# Tuning a minibinder against a bacterial CoA pyrophosphatase

Target, CoA pyrophosphatase: MTEQQLATALANHKYQPLFFPGGVRAAVLCPLFIHEDEAHLLLIKRSQELRHHKGEISFPGGVKDGHDNSLLDTCLRETEEEVGIRSEDITIIGRLDEVNTTTGFLVSPFLGLIPHPYPFQLNSGEVEHLITVPIAKFAETSCQYEFYYFNGRRLIPLIAYRIDNQIIWGATARVIEKLVAMLRKCQLLTGAA

Starting binder, 63 residues: MKRYTKEELLSMTAEEAEKLLKEVEEYNANHTKEEVLAYGLEYVPGIDGIGLALKRPSLKDLQ

The two are predicted to dock like this:
């Protein structure tokens, strides 16, 4: 698959906003690059030193603050702060459907093409290391897990992915699920049969 | 350790779920990663959530 095929697919995607009153607005960048004709996602392993989300696997991003003029500004600012990708080096090609978290966030995902290779500058207070995954890997059922979140009353089923020995869950997994579904709908993923 | 179906997990009371979480946490702490994966129910702790991961059957597993 090529960058143009990805950009065309996303340009035709009608992303679905989510009604979540009282939710804290957040944005993430889904960084994409093509290597050997295969699309890859860039994810981060969050630092173990964080008070919240420590050790989780996530996309770059964060909460909209008062200096951001838009959710796009939020995702670009947080991405540069966390992994050192300059905003001018990111080509935004589209958006995916919004997702909410069990912790009260409303997350707006943006898809951005990044150069490969890239001289990342990791913020060690935020990021332990980077994880690069071929998107097609998430389409394989061998990595798919059901996650059962305990809310204090009952177990609630969510999707999860195992990549190597790490579990990707929560909003990150839901965004990945939507990306895979969109690419399948556009016939850009093989092996979905 | 008992293997649980999706239906059993979804039907648990809060008390049953708390007991299961403790049992799976203890199993995970006392077994290798390979044994935990073979059992198929992994305790996944986090500050903002605690959960259990159950491997889905694949089309390859069904052939």
């Amino acid at each position: 698959m090529t960058e143009q095929q990805l950009a065309t697919a996303l340009a035709n995607h009608k992303y679905q906003p989510l009604f979540f009153p009282g939710g804290v607005r957040a944005a993430v960048l889904c960084p994409l690059f093509i290597h050997e004709d295969e699309a890859h996602l860039l994810l981060i392993k969050r630092s173990q030193e964080l008070r919240h989300h420590k050790g989780e696997i996530s996309f770059p991003g964060g909460v909209k603050d008062g200096h951001d003029n838009s959710l796009l500004d939020t995702c670009l600012r947080e991405t540069e702060e966390e992994v050192g990708i300059r905003s001018e080096d990111i080509t935004i090609i589209g958006r995916l459907d919004e997702v909410n978290t069990t912790t009260g966030f409303l997350v707006s995902p943006f898809l951005g093409l990044i150069p490969h290779p890239y001289p990342f500058q990791l913020n060690s207070g935020e990021v332990e290391h980077l994880i690069t995954v071929p998107i097609a890997k998430f389409a394989e059922t061998s990595c798919q897990y059901e996650f059962y979140y305990f809310n204090g009353r009952r177990l609630i089923p969510l999707i999860a992915y195992r990549i190597d020995n790490q579990i990707i869950w929560g909003a990150t997994a839901r965004v990945i699920e939507k990306l895979v579904a969109m690419l399948r709908k556009c016939q850009l993923l093989t092996g979905a049969a | 350790m008992k293997r649980y179906t999706k239906e059993e997990l979804l039907s648990m009371t809060a008390e049953e779920a708390e007991k299961l979480l403790k049992e799976v946490e203890e199993y995970n702490a006392n077994h290798t990663k390979e044994e935990v994966l073979a059992y198929g129910l992994e305790y996944v702790p986090g500050i903002d959530g605690i959960g259990l991961a159950l491997k889905r059957p694949s089309l390859k597993d069904l052939q």

The site centres on the target strand from Gln144 to Phe150. The binder's second strand pairs with it through backbone hydrogen bonds, while its first two helices cover target Tyr148, Phe150, Leu155 and Pro157. Nearby, binder Glu42 forms a salt bridge with target Arg162.

All structures and binding effects here are computed rather than measured, and may be mistaken. Each mutant is made from the running best binder and compared with it.

## The paired strand

What do p.Leu52Trp and p.Leu54Arg do to the second strand? They give a predicted loss. Both keep their backbone bonds, Trp52 adds packing on target Tyr148, and Arg54 forms a salt bridge with target Glu146. However, binder Lys6 and Leu10 lose touch with that tyrosine, so the larger side chains may crowd out the first helix.

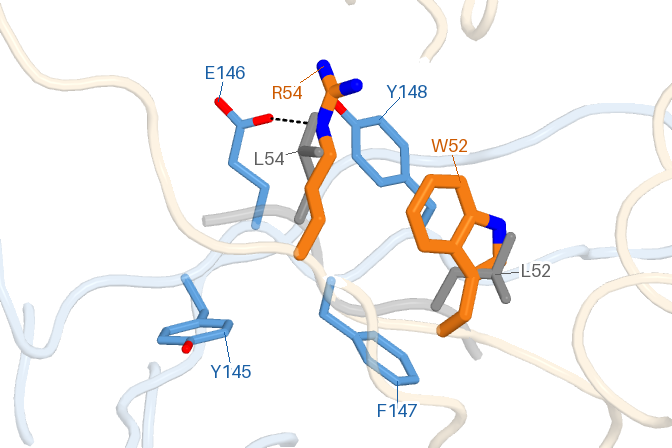
Mutations p.Leu52Trp and p.Leu54Arg by target Tyr145 to Tyr148, with old side chains gray, new ones orange and target residues blue. Throughout, dashed lines are the polar contacts of just the one model drawn; the text goes by what most predictions agree on, which may be fewer bonds.

How does the same strand take p.Leu52Ala with p.Lys55Arg? Again the prediction is a loss. The pairing slips by two residues, so Ala52 bonds to target Phe150 instead of Tyr148. Arg55 moves from target Tyr145 to Phe147, near the like charge of Arg162, and binder Glu42 loses its salt bridge.

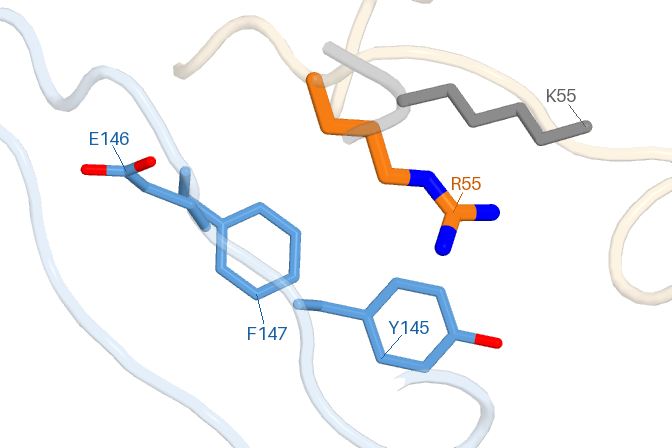
Mutation p.Lys55Arg by target Tyr145, Glu146 and Phe147, with the old binder laid onto the new pose.

What about two small residues, p.Leu52Ser and p.Leu54Ala? The predicted loss is large, and no reliable placement of the binder emerges. The leucines bonded to the target backbone, and Leu54 also lay against target Tyr148. Serine and alanine offer less hydrophobic surface and may support the strand less well.

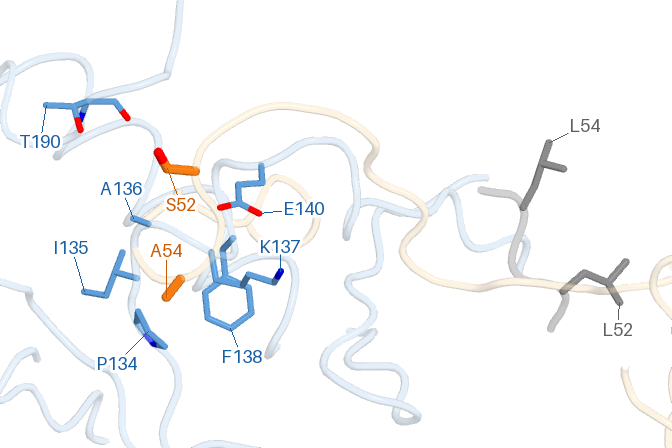
Mutations p.Leu52Ser and p.Leu54Ala laid onto the earlier pose, with target Pro134 to Phe138, Glu140 and Thr190.

## The helices and the strands beside them

Can the first two helices accommodate p.Leu9Val and p.Ala14Tyr? A large loss is predicted, with the binder's position left uncertain. Leu9 rested on target Tyr148 and Leu155, while Ala14 sat against target Phe150 and bonded to the backbone of Arg153. Valine may fall short, or tyrosine may not fit.

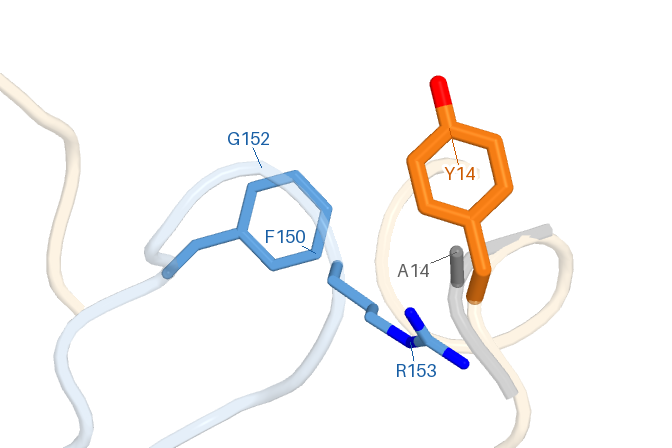
Mutation p.Ala14Tyr by target Phe150, Gly152 and Arg153.

What follows from p.Leu10Glu in the first helix and p.Glu42Phe in the first strand? The result is a predicted loss. Glu10 hydrogen-bonds to target Tyr148 but gives up leucine's contact with Pro157. Phe42 trades the salt bridge to target Arg162 for packing on Phe147 and Ile167, possibly a poor exchange.

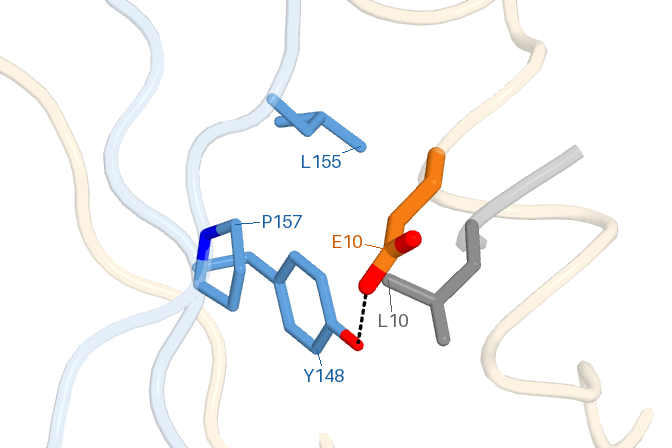
Mutation p.Leu10Glu by target Tyr148, Leu155 and Pro157.

How does p.Ile47Val, in the loop between the strands, fare with p.Leu52Lys? This mutant suffers a large predicted loss. Ile47 touched target Lys54, whereas valine finds no lasting partner. The strand slips as it did with Ala52, and the salt bridge to target Arg162 breaks. Although Leu52 bonds only through its backbone, its side chain may help set the alignment.

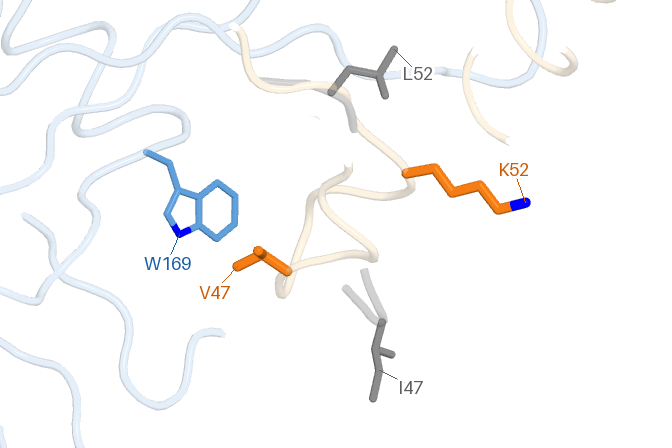
Mutations p.Ile47Val and p.Leu52Lys with target Trp169, the old binder laid onto the new pose.

What happens at the second strand's end with p.Ala53Pro and p.Arg56Glu? They bring a predicted loss. Ala53 touched target Tyr145, and Arg56 bonded to the backbone of target Gln144 and paired with Glu146. Neither replacement keeps a steady contact, and the binder shifts. Proline lacks a backbone hydrogen for strand pairing, and glutamate would repel the arginine's former partner, so either could be responsible.

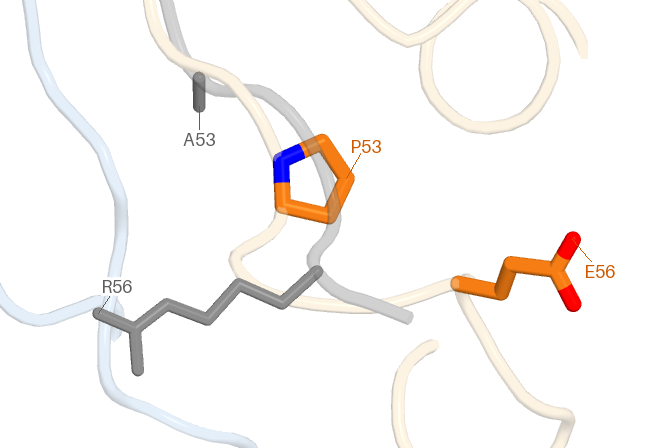
Mutations p.Ala53Pro and p.Arg56Glu, with the old binder laid onto the new pose.

And if p.Leu10Glu is paired with p.Leu52Ile? Predicted binding is essentially unchanged. Glu10 touches target Pro157 and forms a hydrogen bond with Arg154, while Ile52, hydrophobic like leucine, keeps the backbone bond to target Tyr148. This suggests that Phe42 was the costlier mutation earlier. The starting design remains the running best.

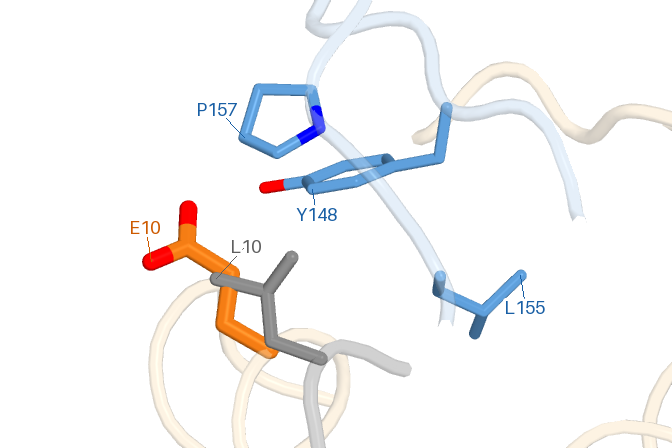
Mutation p.Leu10Glu by target Tyr148, Leu155 and Pro157.

## The loop and the sheet's flanks

What comes of p.Ile47Tyr with p.Leu54Val? The pair earns a predicted gain and becomes the running best. In place of isoleucine's contact with target Lys54, Tyr47 lies against target His52, His53 and Thr103 and hydrogen-bonds with Glu56. A ring with a polar tip plausibly suits this patch. Val54, a good strand former, preserves leucine's contacts and may also contribute.

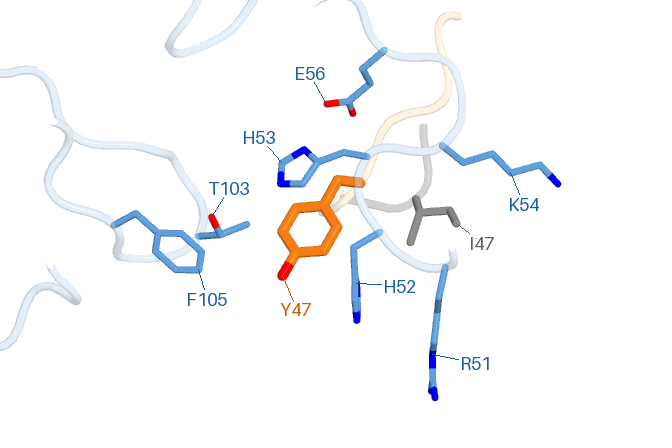
Mutation p.Ile47Tyr among target Arg51 to Lys54, Glu56, Thr103 and Phe105.

How does this design respond to p.Leu10Glu and p.Glu42Arg? It shows a large predicted loss. Glu10 again hydrogen-bonds to target Tyr148, but Arg42 puts positive charge beside target Arg162, where there was a salt bridge. The binder shifts, and its Tyr47 leaves target His52. Since Glu10 was tolerated once, repulsion is the likelier cause.

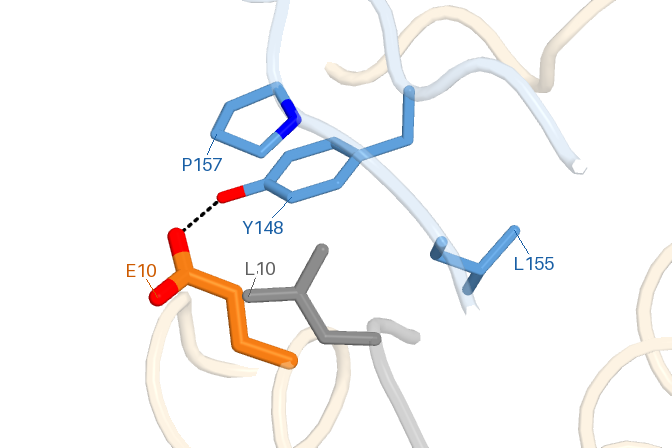
Mutation p.Leu10Glu by target Tyr148, Leu155 and Pro157.

What if each strand gives up a glycine, through p.Gly46Asp and p.Gly51Leu? There is no clear predicted gain or loss, and neither is kept. Both glycines only grazed the target. Asp46 has no steady partner, while Leu51 bonds to the backbone of target Tyr148 in a shifted pose. Binder Tyr47 moves from target His52 toward Gln166 and Ile167, so new contacts may simply offset old ones.

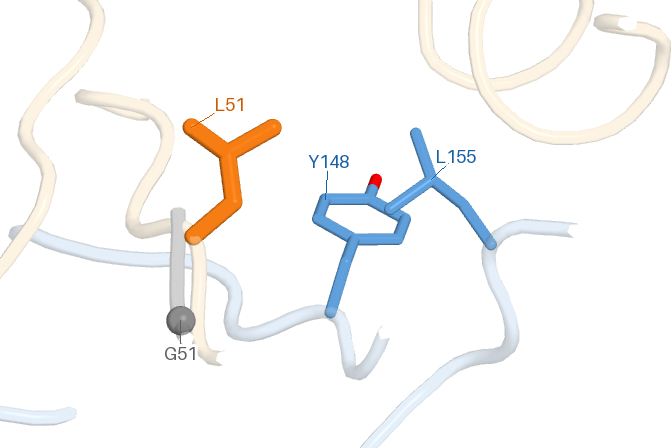
Mutation p.Gly51Leu by target Tyr148 and Leu155, with the old binder laid onto the new pose.

How do p.Met12Ile and p.Ala14Ile work where the second helix begins? The predicted loss is large. Ile12 settles on target Leu155, which methionine only brushed, but Ile14 lacks alanine's backbone bond to target Arg153, and binder Ala17 leaves Leu155. Together with the Tyr14 mutant, this hints that position 14 has little room, though neither mutation was tested alone.

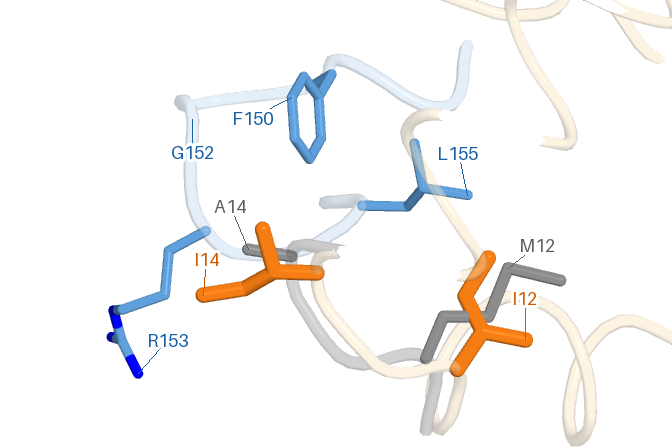
Mutations p.Met12Ile and p.Ala14Ile by target Phe150, Gly152, Arg153 and Leu155.

## Around target Phe150 and Trp169

What is the effect of p.Leu37Ile in the third helix and p.Ile50Tyr in the second strand? A predicted gain makes this mutant the running best. Ile37 rests on target Arg162, which leucine was by now hardly touching. Tyr50 keeps the backbone bond to target Phe150 and adds packing on it, as suits two aromatic residues. Either could account for the gain.

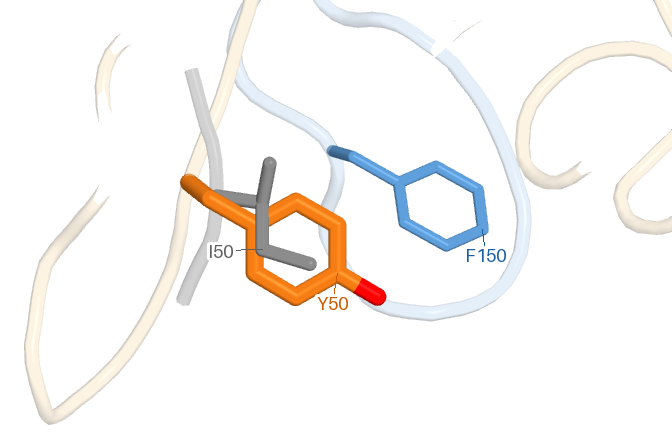
Mutation p.Ile50Tyr beside target Phe150.

Where do p.Tyr50Lys and p.Lys55Phe lead? To a large predicted loss. Lys50 retains the backbone bond to target Phe150 but not the packing. Phe55 touches target Tyr145 and Arg162, yet its ring cannot replace lysine's hydrogen bonds to the backbone of target Thr141 and Gln144.

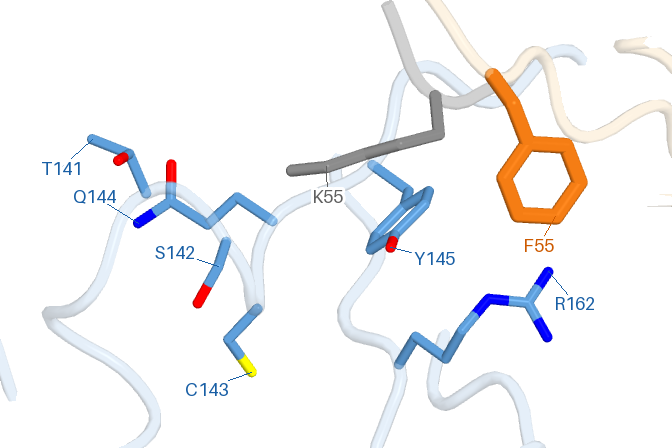
Mutation p.Lys55Phe by target Thr141 to Tyr145 and Arg162.

What about p.Glu18Gln in the second helix with p.Tyr50Met? The prediction stays level, and the running best stands. Both new residues lie against target Phe150 as their predecessors did, and Met50 keeps the backbone bond. Position 50 therefore seems to need a packing surface, not necessarily a ring.

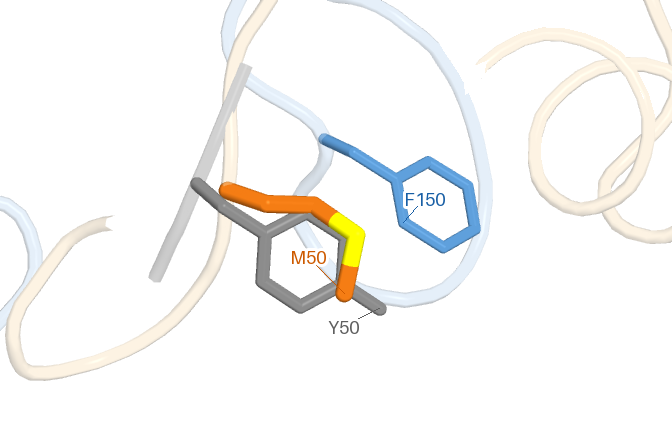
Mutation p.Tyr50Met beside target Phe150.

What do p.Glu25Lys in the second helix and p.Pro45Ala in the first strand change? They yield a predicted gain, and both are kept. Position 25 has no steady target contact before or after, and Ala45 merely skims target Trp169. Elsewhere, binder Lys6 gains a salt bridge to target Glu146 and Asp48 bonds with target Thr102, while binder Lys55 loses its two hydrogen bonds. Removing proline may relax the strand, but the contacts do not settle the cause.

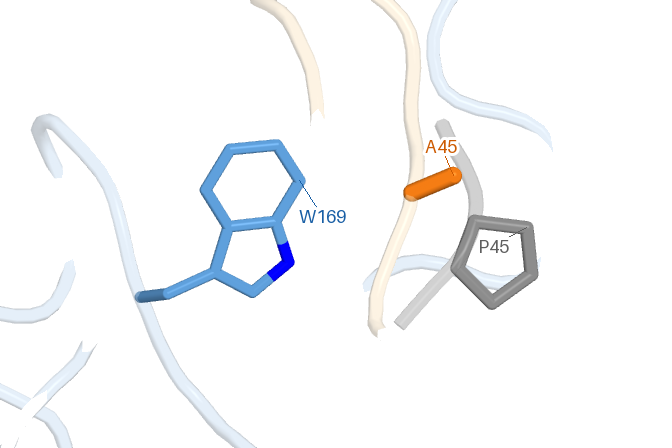
Mutation p.Pro45Ala near target Trp169.

## The whole interface

The best design carries p.Glu25Lys, p.Leu37Ile, p.Pro45Ala, p.Ile47Tyr, p.Ile50Tyr and p.Leu54Val. It shows a large predicted gain over the start, with a confidently modelled interface.

Final binder: MKRYTKEELLSMTAEEAEKLLKEVKEYNANHTKEEVIAYGLEYVAGYDGYGLAVKRPSLKDLQ

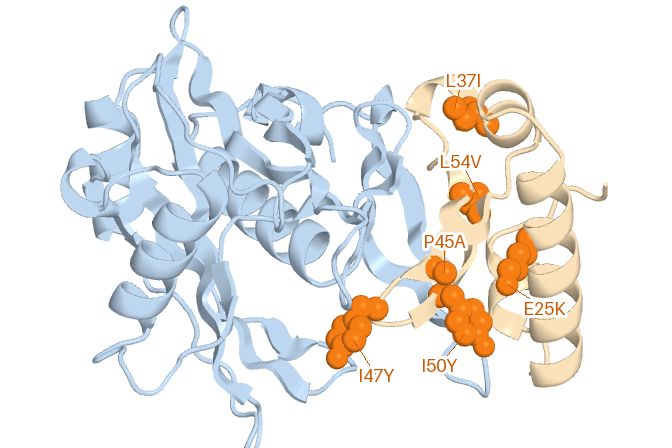
The final complex, with the target pale blue, the binder pale orange and the mutated side chains as orange spheres.

The predictions favor a binder whose positions 50, 52, 54 and 56 bond to the backbone of target Phe150, Tyr148, Glu146 and Gln144, respectively. Tyrosine or methionine suits position 50, leucine or isoleucine 52, valine or leucine 54, and arginine 56. Around that strand, they favor binder Tyr47 against the target's histidines, Glu42 opposite target Arg162, a small residue at 14, and hydrophobic helix residues covering target Tyr148, Phe150 and Leu155.

Because mutations came in pairs, these preferences are inferences. On the same evidence, the predictions argue against bulk at binder position 14, positive charge at 42, small or charged residues at 52, proline within the paired strand, and new contacts that displace existing ones.